The starting design is a helical minibinder of 85 residues that sits against a strand and a neighbouring helix of its target, a GNAT family N-acetyltransferase from Sulfitobacter. Every structure and every effect on binding described here comes from computation, not from experiment.

Target sequence: MGQLNDDALLRVVRGSNPDLTLGVECDDALRAILELHCIDSTHAEIGLSVEDAYQGRGYGRRLFHRGLAEARARNIETVDVNFLRSNIAIKKLCIEEGGEIRCRGGECVAQLSLN

Starting binder sequence: NILKKVENAIERMEEALSVRDNPKKLREYYDEKGFAEEDQIEYYREKLKDPEVKKYMKENGLEELAERFDSVADEYLEVVKKLEQ

The two are predicted to dock like this:
């Protein structure tokens, strides 16, 4: 948890089920949300969404990096991120983190190794 | 570790290319595995042009990796374009 800037706060929204939910609060509401779902002791899935009007502010990137750090803290070794092929923002994040992306039609999955 | 990811990408593309002349098996591969994303392939191509990466490759005897990646990627992307049309 922590201030991202004067107008935005990254915080824990829910910490027990679906294991962890992080959010960025800005303008009196959650504008971006990350969910970490632990599938087993070393494998997890991440869901990430950013409200359209709040894209381009780095919220998704900050949440994504924090979510990966939280997964590492839980000894997760691999993370799957499912996203629409047209979602350029998430695709870019997954590429930058070195995830292996495979797409089938308009649907993609990135598998990230957290070492 | 970018070079290990590049090597893994080559192996995955070669797996698809190994069945490129059998349309039924190529379709089955696509339906089961999906294909590597072109944006990521181009990302790797650009990373292999990075001066620090080139220096590391030269120092470790991997000078041919970039040329091999480019060759495999060019063939692979042509196969993917045909299949998705």

The end of binder helix 2 and the following loop run along the target strand, with Tyr30, Asp31, Glu32 and Phe35 hydrogen-bonding through their backbones to target Cys103 or Arg104. Binder Glu37, Asp39 and Glu84 form salt bridges with target Arg85 or Lys91. From helix 3, Gln40 and Tyr43 lean on target Ile95, while from helix 1, Lys5 and Arg12 reach target Gly98 and Arg102, respectively.

The first mutant, p.Arg20Lys with p.Leu83Val, boosts predicted affinity for the target. Neither the loop position 20 nor position 83 in helix 5 has a lasting contact with the target before or after, so the contacts do not explain the gain. Both changes are carried forward as the running best.

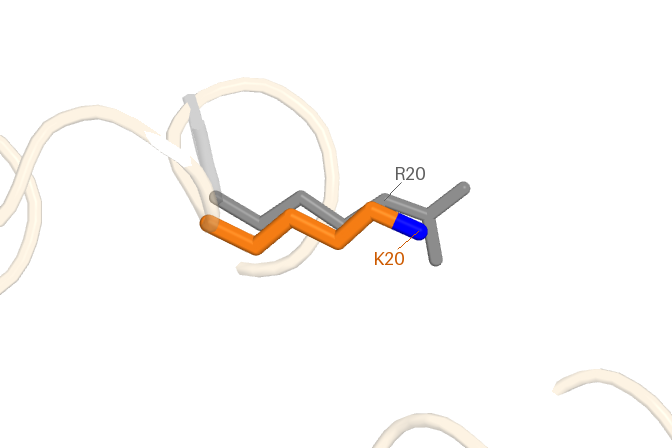
The binder around p.Arg20Lys, with no target residue near enough to draw; in the close-ups, old side chains are gray, new ones orange and target residues blue. Dashes in these pictures mark polar contacts in a single prediction; the description keeps to bonds found in a majority of the models.

Under p.Asp31Glu and p.Asp39Asn, computed affinity moves downward. Binder residue 31 keeps its backbone hydrogen bond to target Arg104. In helix 3, Asn39 still meets target Lys91, but a neutral amide offers only a hydrogen bond where there was a salt bridge, and binder Glu37 also lets go of target Arg85. Weaker charge pairing is a plausible cause, though the two changes are not separated.

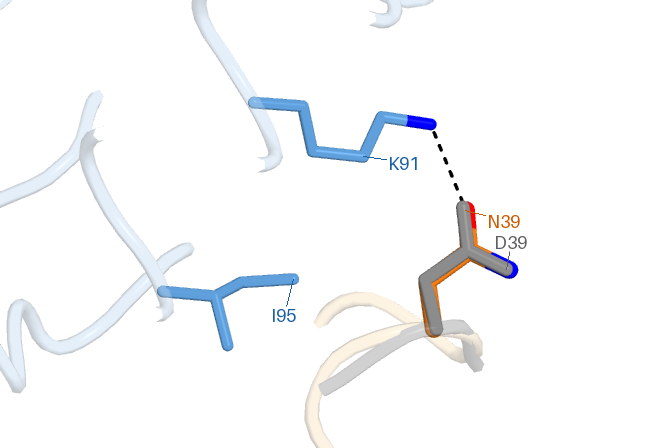
The p.Asp39Asn change with target Lys91 and Ile95.

Combining p.Tyr29Phe with p.Gln40Leu likely makes a looser binder than the running best. Without its hydroxyl, residue 29 in helix 2 loses its hydrogen bond to target Arg102. Leu40 still lies against target Ile95 and Ile101, but cannot replace the glutamine's hydrogen bonds to the backbone of Gly99 and Ile101. Either loss could contribute.

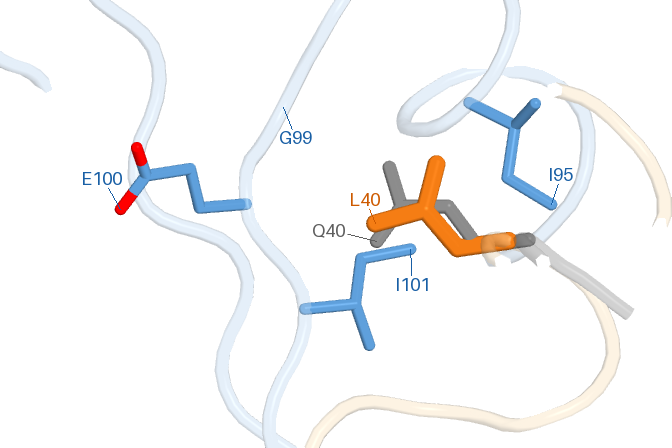
The p.Gln40Leu change with target Ile95, Gly99, Glu100 and Ile101.

As for p.Lys33Glu with p.Gly34Trp, this mutant is predicted to bind far more loosely. Residue 33, at the end of helix 2, only grazes the target with either charge. Trp34 spreads from the loop across target Arg102, Cys103, Arg104, Cys108 and Val109, but binder Tyr30 loses its hold on target Arg104 and Gly105. The bulky ring may gain its contacts by displacing more useful ones.

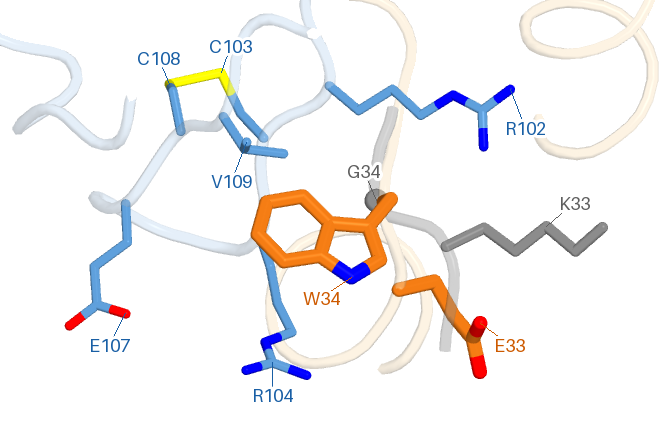
The p.Gly34Trp and p.Lys33Glu changes with target Arg102, Cys103, Arg104, Cys108 and Val109.

With p.Glu37Pro, modelled binding improves over the running best. This loop residue gives up its salt bridges to target Arg85 and Lys91 while staying against Ile101 and Cys103. Proline's compact, nonpolar ring suits those two side chains and may also stiffen the loop, which would apparently be worth more than the lost charge. The proline is carried forward.

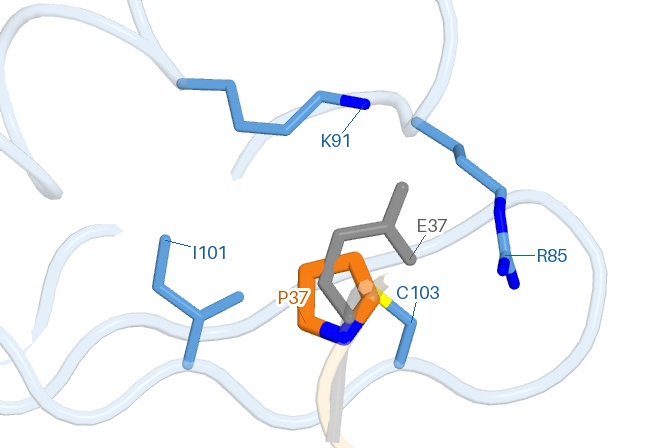
The p.Glu37Pro change with target Arg85, Lys91, Ile101 and Cys103.

In the modelled complex, the p.Lys5Gln and p.Tyr43Leu mutant binds less favorably than the running best. Gln5 still rests against target Gly98 and Leu43 against Ile95, while binder Arg12 slips off target Glu100. Leucine may cover the target helix less well than an aromatic ring, but these similar contacts do not settle which change is responsible.

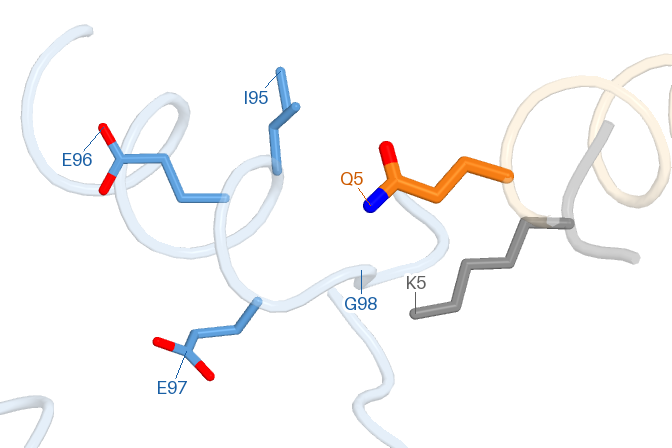
The p.Lys5Gln change with target Ile95, Glu96, Glu97 and Gly98.

The pairing of p.Pro37Thr and p.Val80Ala severely compromises predicted affinity. No reliable placement on the target emerges, so the new contacts cannot be read. Val80 in helix 5 was outside the interface, whereas Pro37 lay against target Ile101 and Cys103. That makes the loop the likelier culprit, although a smaller residue 80 could disturb the binder's fold.

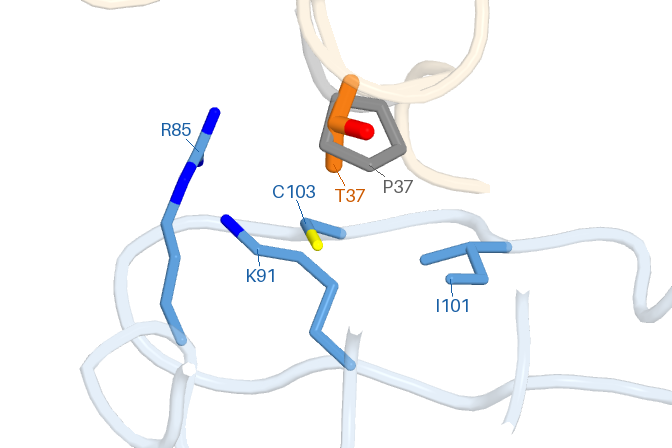
The p.Pro37Thr change with target Arg85, Lys91, Ile101 and Cys103.

Under p.Lys33Arg and p.Pro37Ala, expected affinity drops steeply. Arg33 stays at the fringe of the interface, brushing target Arg102. Ala37 reaches target Ile101 but no longer Cys103, and binder Arg12 comes away from target Arg102. Alanine probably supplies too little of proline's surface and rigidity, though the arginine may share the blame.

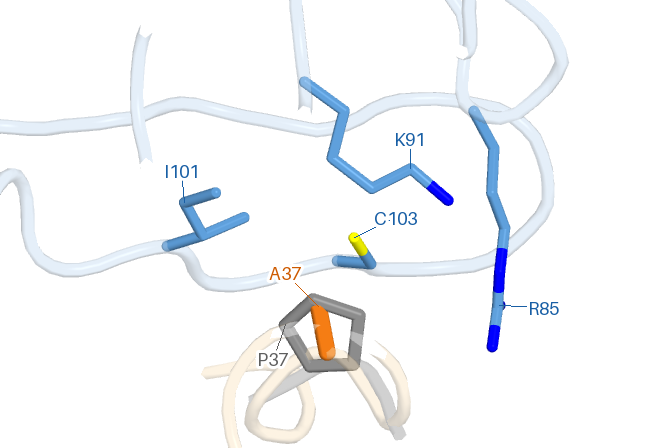
The p.Pro37Ala change with target Arg85, Lys91, Ile101 and Cys103.

The p.Leu62Lys change likely leaves the binder neither tighter nor looser. Neither side chain at this helix 5 position engages the target, which fits the result, and a hydrogen bond gained between binder Arg12 and the backbone of target Ile101 brings no clear benefit. Leu62 stays.

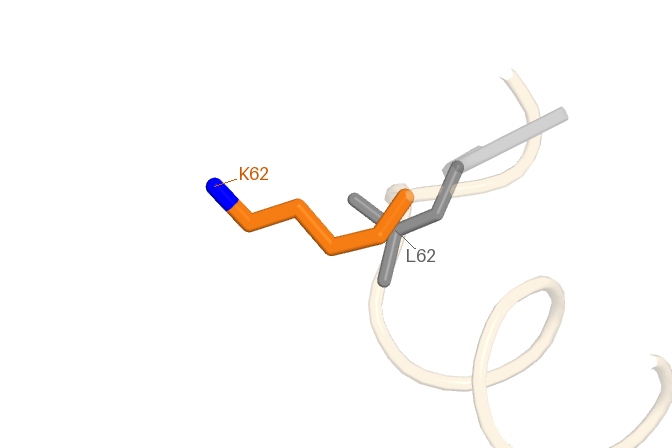
The binder around p.Leu62Lys, with no target residue near enough to draw.

Turning to p.Tyr43Arg with p.Tyr44Glu, the prediction is much looser binding. Arg43 still touches target Ile95, but Glu44 loses the tyrosine's slight contact with Gly99. Binder Lys5, Arg12 and Gln40 also lose packing against the target. Replacing two aromatic rings with charges seems a poor match for this partly hydrophobic surface, and may shift how helix 3 sits.

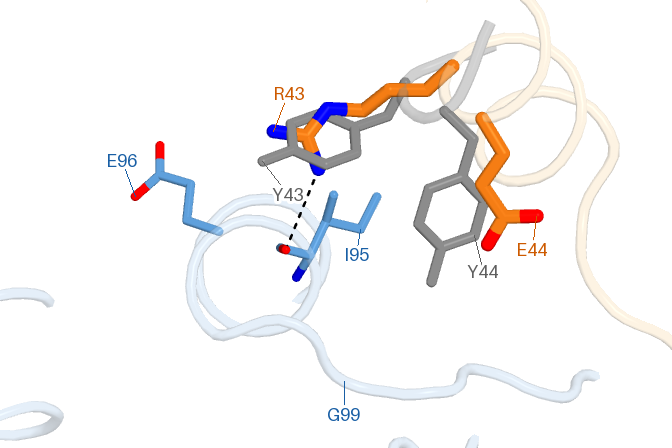
The p.Tyr43Arg and p.Tyr44Glu changes with target Ile95, Glu96 and Gly99.

With p.Gln40Met and p.Tyr44Phe, computed binding deteriorates sharply. Met40 keeps the contacts with target Ile95 and Ile101 but, like leucine, cannot make glutamine's hydrogen bonds to the target backbone. Phe44 no longer reaches target Gly99. The parallel with leucine suggests that position 40 needs its amide, although the missing tyrosine hydroxyl could matter too.

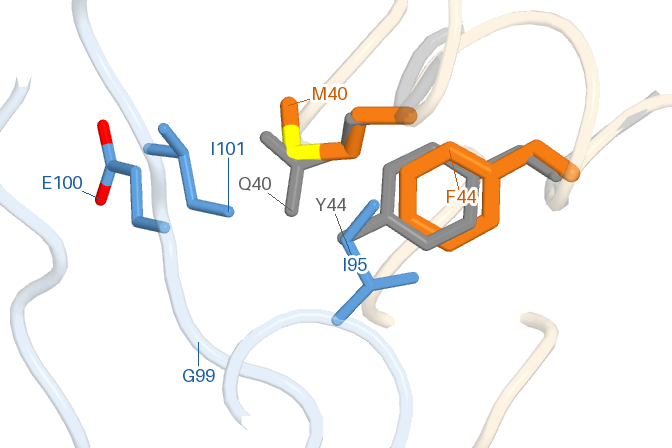
The p.Gln40Met and p.Tyr44Phe changes with target Ile95, Gly99, Glu100 and Ile101.

In the model, the p.Tyr29Lys mutant binds about as favorably as the running best. Tyr29 by now only skims target Arg102, and lysine has no persistent contact at all. The tyrosine stays, but looks dispensable here, which points tentatively to Gln40 as the more important loss when p.Tyr29Phe and p.Gln40Leu came together.

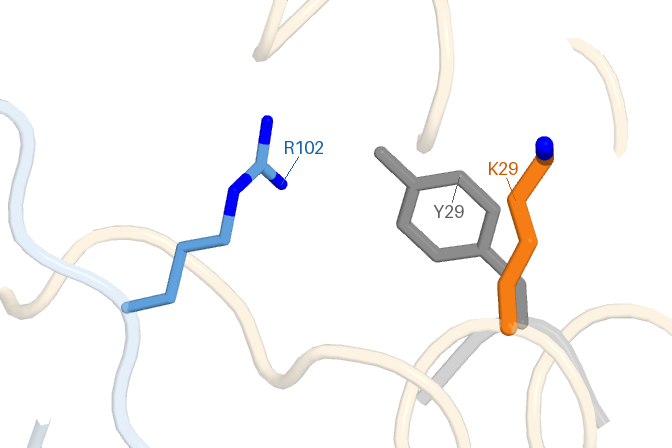
The p.Tyr29Lys change with target Arg102.

The p.Pro37Phe change greatly reduces predicted affinity, and the binder finds no well-defined position on the target. As a lone change, it shows that a nonpolar side chain at 37 is not enough. The phenyl ring may be too large for the space beside target Ile101 and Cys103, and it lacks proline's constraint on the backbone.

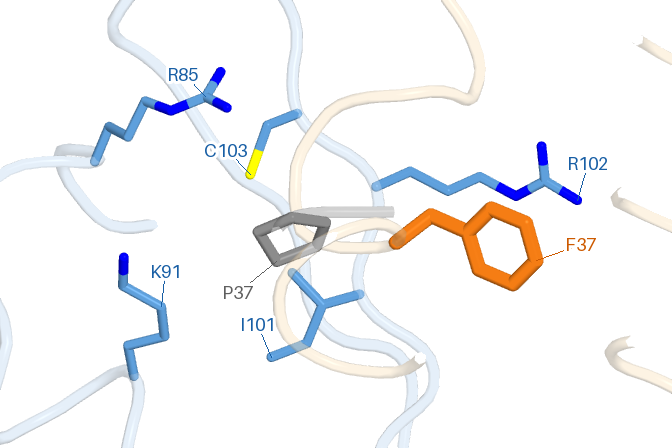
The p.Pro37Phe mutant laid onto the earlier design's pose, with target Arg85, Lys91, Ile101, Arg102 and Cys103.

Under p.Gly34Asp and p.Tyr44Gln, modelled affinity falls a long way, and the geometry of the complex is too uncertain to interpret. Gly34 lay close along target Arg102 to Arg104, so aspartate might seem a natural partner for the arginines. Taken with the tryptophan mutant, the result suggests that the loop needs glycine's small size or backbone freedom, but the loss of Tyr44 confounds that reading.

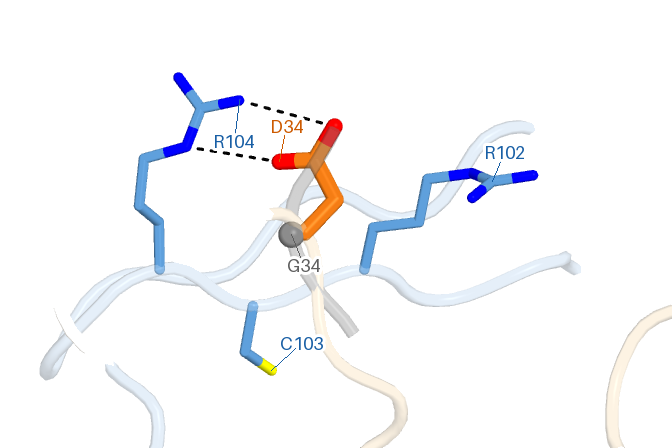
The p.Gly34Asp change with target Arg102, Cys103 and Arg104.

The p.Asp39Glu mutant is likely no tighter or looser than the running best. The longer acid preserves both the packing and the salt bridge with target Lys91. Alongside the asparagine mutant, this suggests that charge matters more than length at this position. Asp39 is retained.

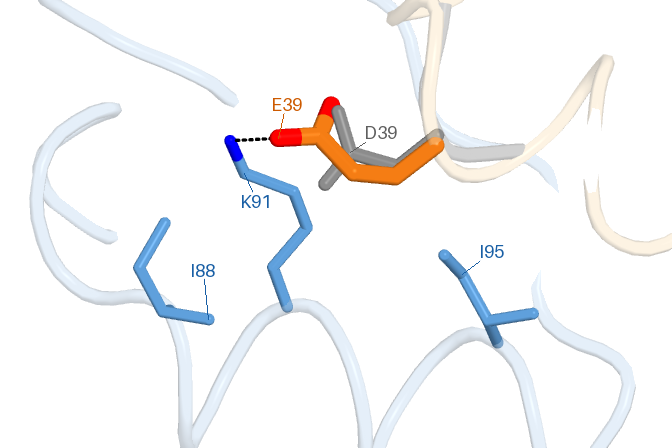
The p.Asp39Glu change with target Ile88, Lys91 and Ile95.

For p.Phe35Tyr with p.Tyr44Val, the computed result is far looser binding, with no trustworthy arrangement of the two chains. Phe35 held target Cys103 through its backbone, which tyrosine could also do, and Tyr44 only skirted target Gly99. The old contacts thus explain little, though either side chain might help shape the binder's own interface.

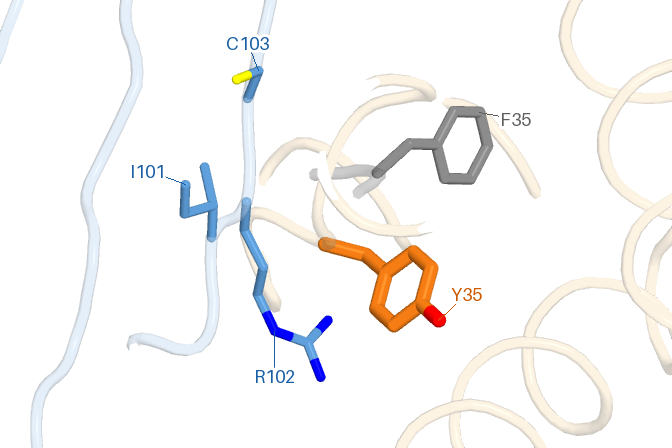
The p.Phe35Tyr mutant laid onto the earlier design's pose, with target Ile101, Arg102 and Cys103.

With p.Lys5Asn and p.Ala9Leu, both in helix 1, predicted binding improves. Asn5 touches target Gly98 more lightly than lysine did, and residue 9 remains clear of the target. Elsewhere, binder Tyr43 gains contact with target Glu96. Binder Arg12 gains a hydrogen bond to the backbone of target Ile101 as Gln40 loses its own, and gives up a salt bridge to Glu100. A subtle reseating of the helices may be responsible, and neither change can be credited alone. Both are carried forward.

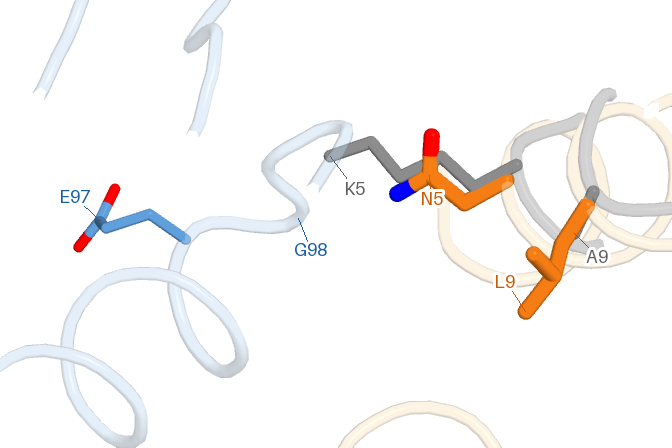
The p.Lys5Asn and p.Ala9Leu changes with target Glu97 and Gly98.

In the computed complex, the p.Arg12Tyr and p.Phe35Met mutant binds less favorably than the running best. Tyr12 removes a like-charge pairing with target Arg102 and hydrogen-bonds to it, but abandons the arginine's contacts with Glu100 and Ile101. Met35 keeps the backbone bond to target Cys103, while binder Lys33 and Gln40 lose their hydrogen bonds to Arg102 and Gly99, respectively. Whatever relief tyrosine brings seems outweighed by the pair's other effects.

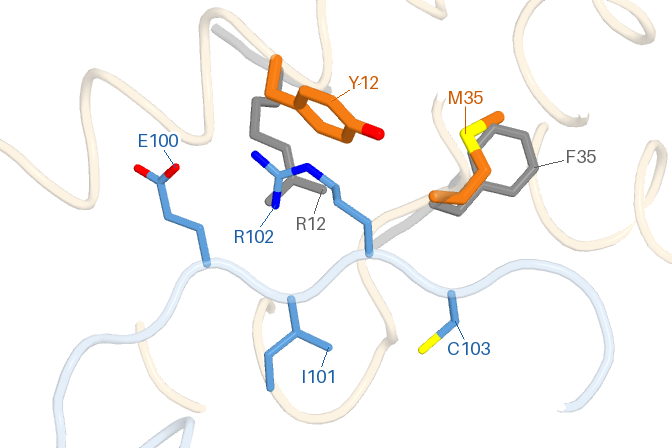
The p.Arg12Tyr and p.Phe35Met changes with target Glu100, Ile101, Arg102 and Cys103.

The best design overall carries p.Lys5Asn, p.Ala9Leu, p.Arg20Lys, p.Glu37Pro and p.Leu83Val. It is predicted to bind far better than the start, with a confidently modelled interface.

Final binder sequence: NILKNVENLIERMEEALSVKDNPKKLREYYDEKGFAPEDQIEYYREKLKDPEVKKYMKENGLEELAERFDSVADEYLEVVKKVEQ

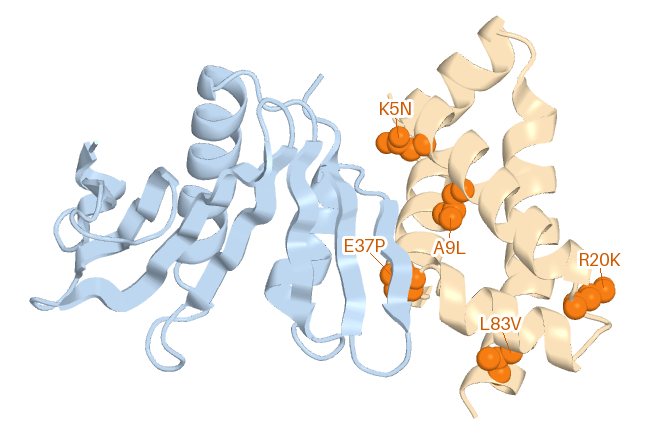
The whole final complex, with the target pale blue, the binder pale orange and the side chains that differ from the start as orange spheres.

For this target, the predictions favor a binder whose backbone at positions 31 to 35 hydrogen-bonds along target Arg102 to Arg104, flanked by Tyr30 against Arg104 and Arg12 across Glu100 to Arg102. The clearest side-chain preference is proline at binder position 37, against target Ile101 and Cys103. Position 39 suits an acid of either length for target Lys91, and binder Glu84 supplies another for Arg85. Paired changes suggest, less firmly, keeping glycine at 34, phenylalanine at 35, a glutamine at 40 that bonds to the target backbone, and tyrosine at 43 over target Ile95. Tyr44 is also worth keeping despite its slight contact, since every mutant lacking it fares far worse in the models.

The predictions disfavor bulk at 34 or 37, purely hydrophobic side chains at 40, and charges in place of the tyrosines at 43 and 44. Positions 29 and 62 tolerate lysine, and changes with little or no target contact can still help. Throughout, preserving the fit of the loop along the target strand appears to matter more than adding contacts.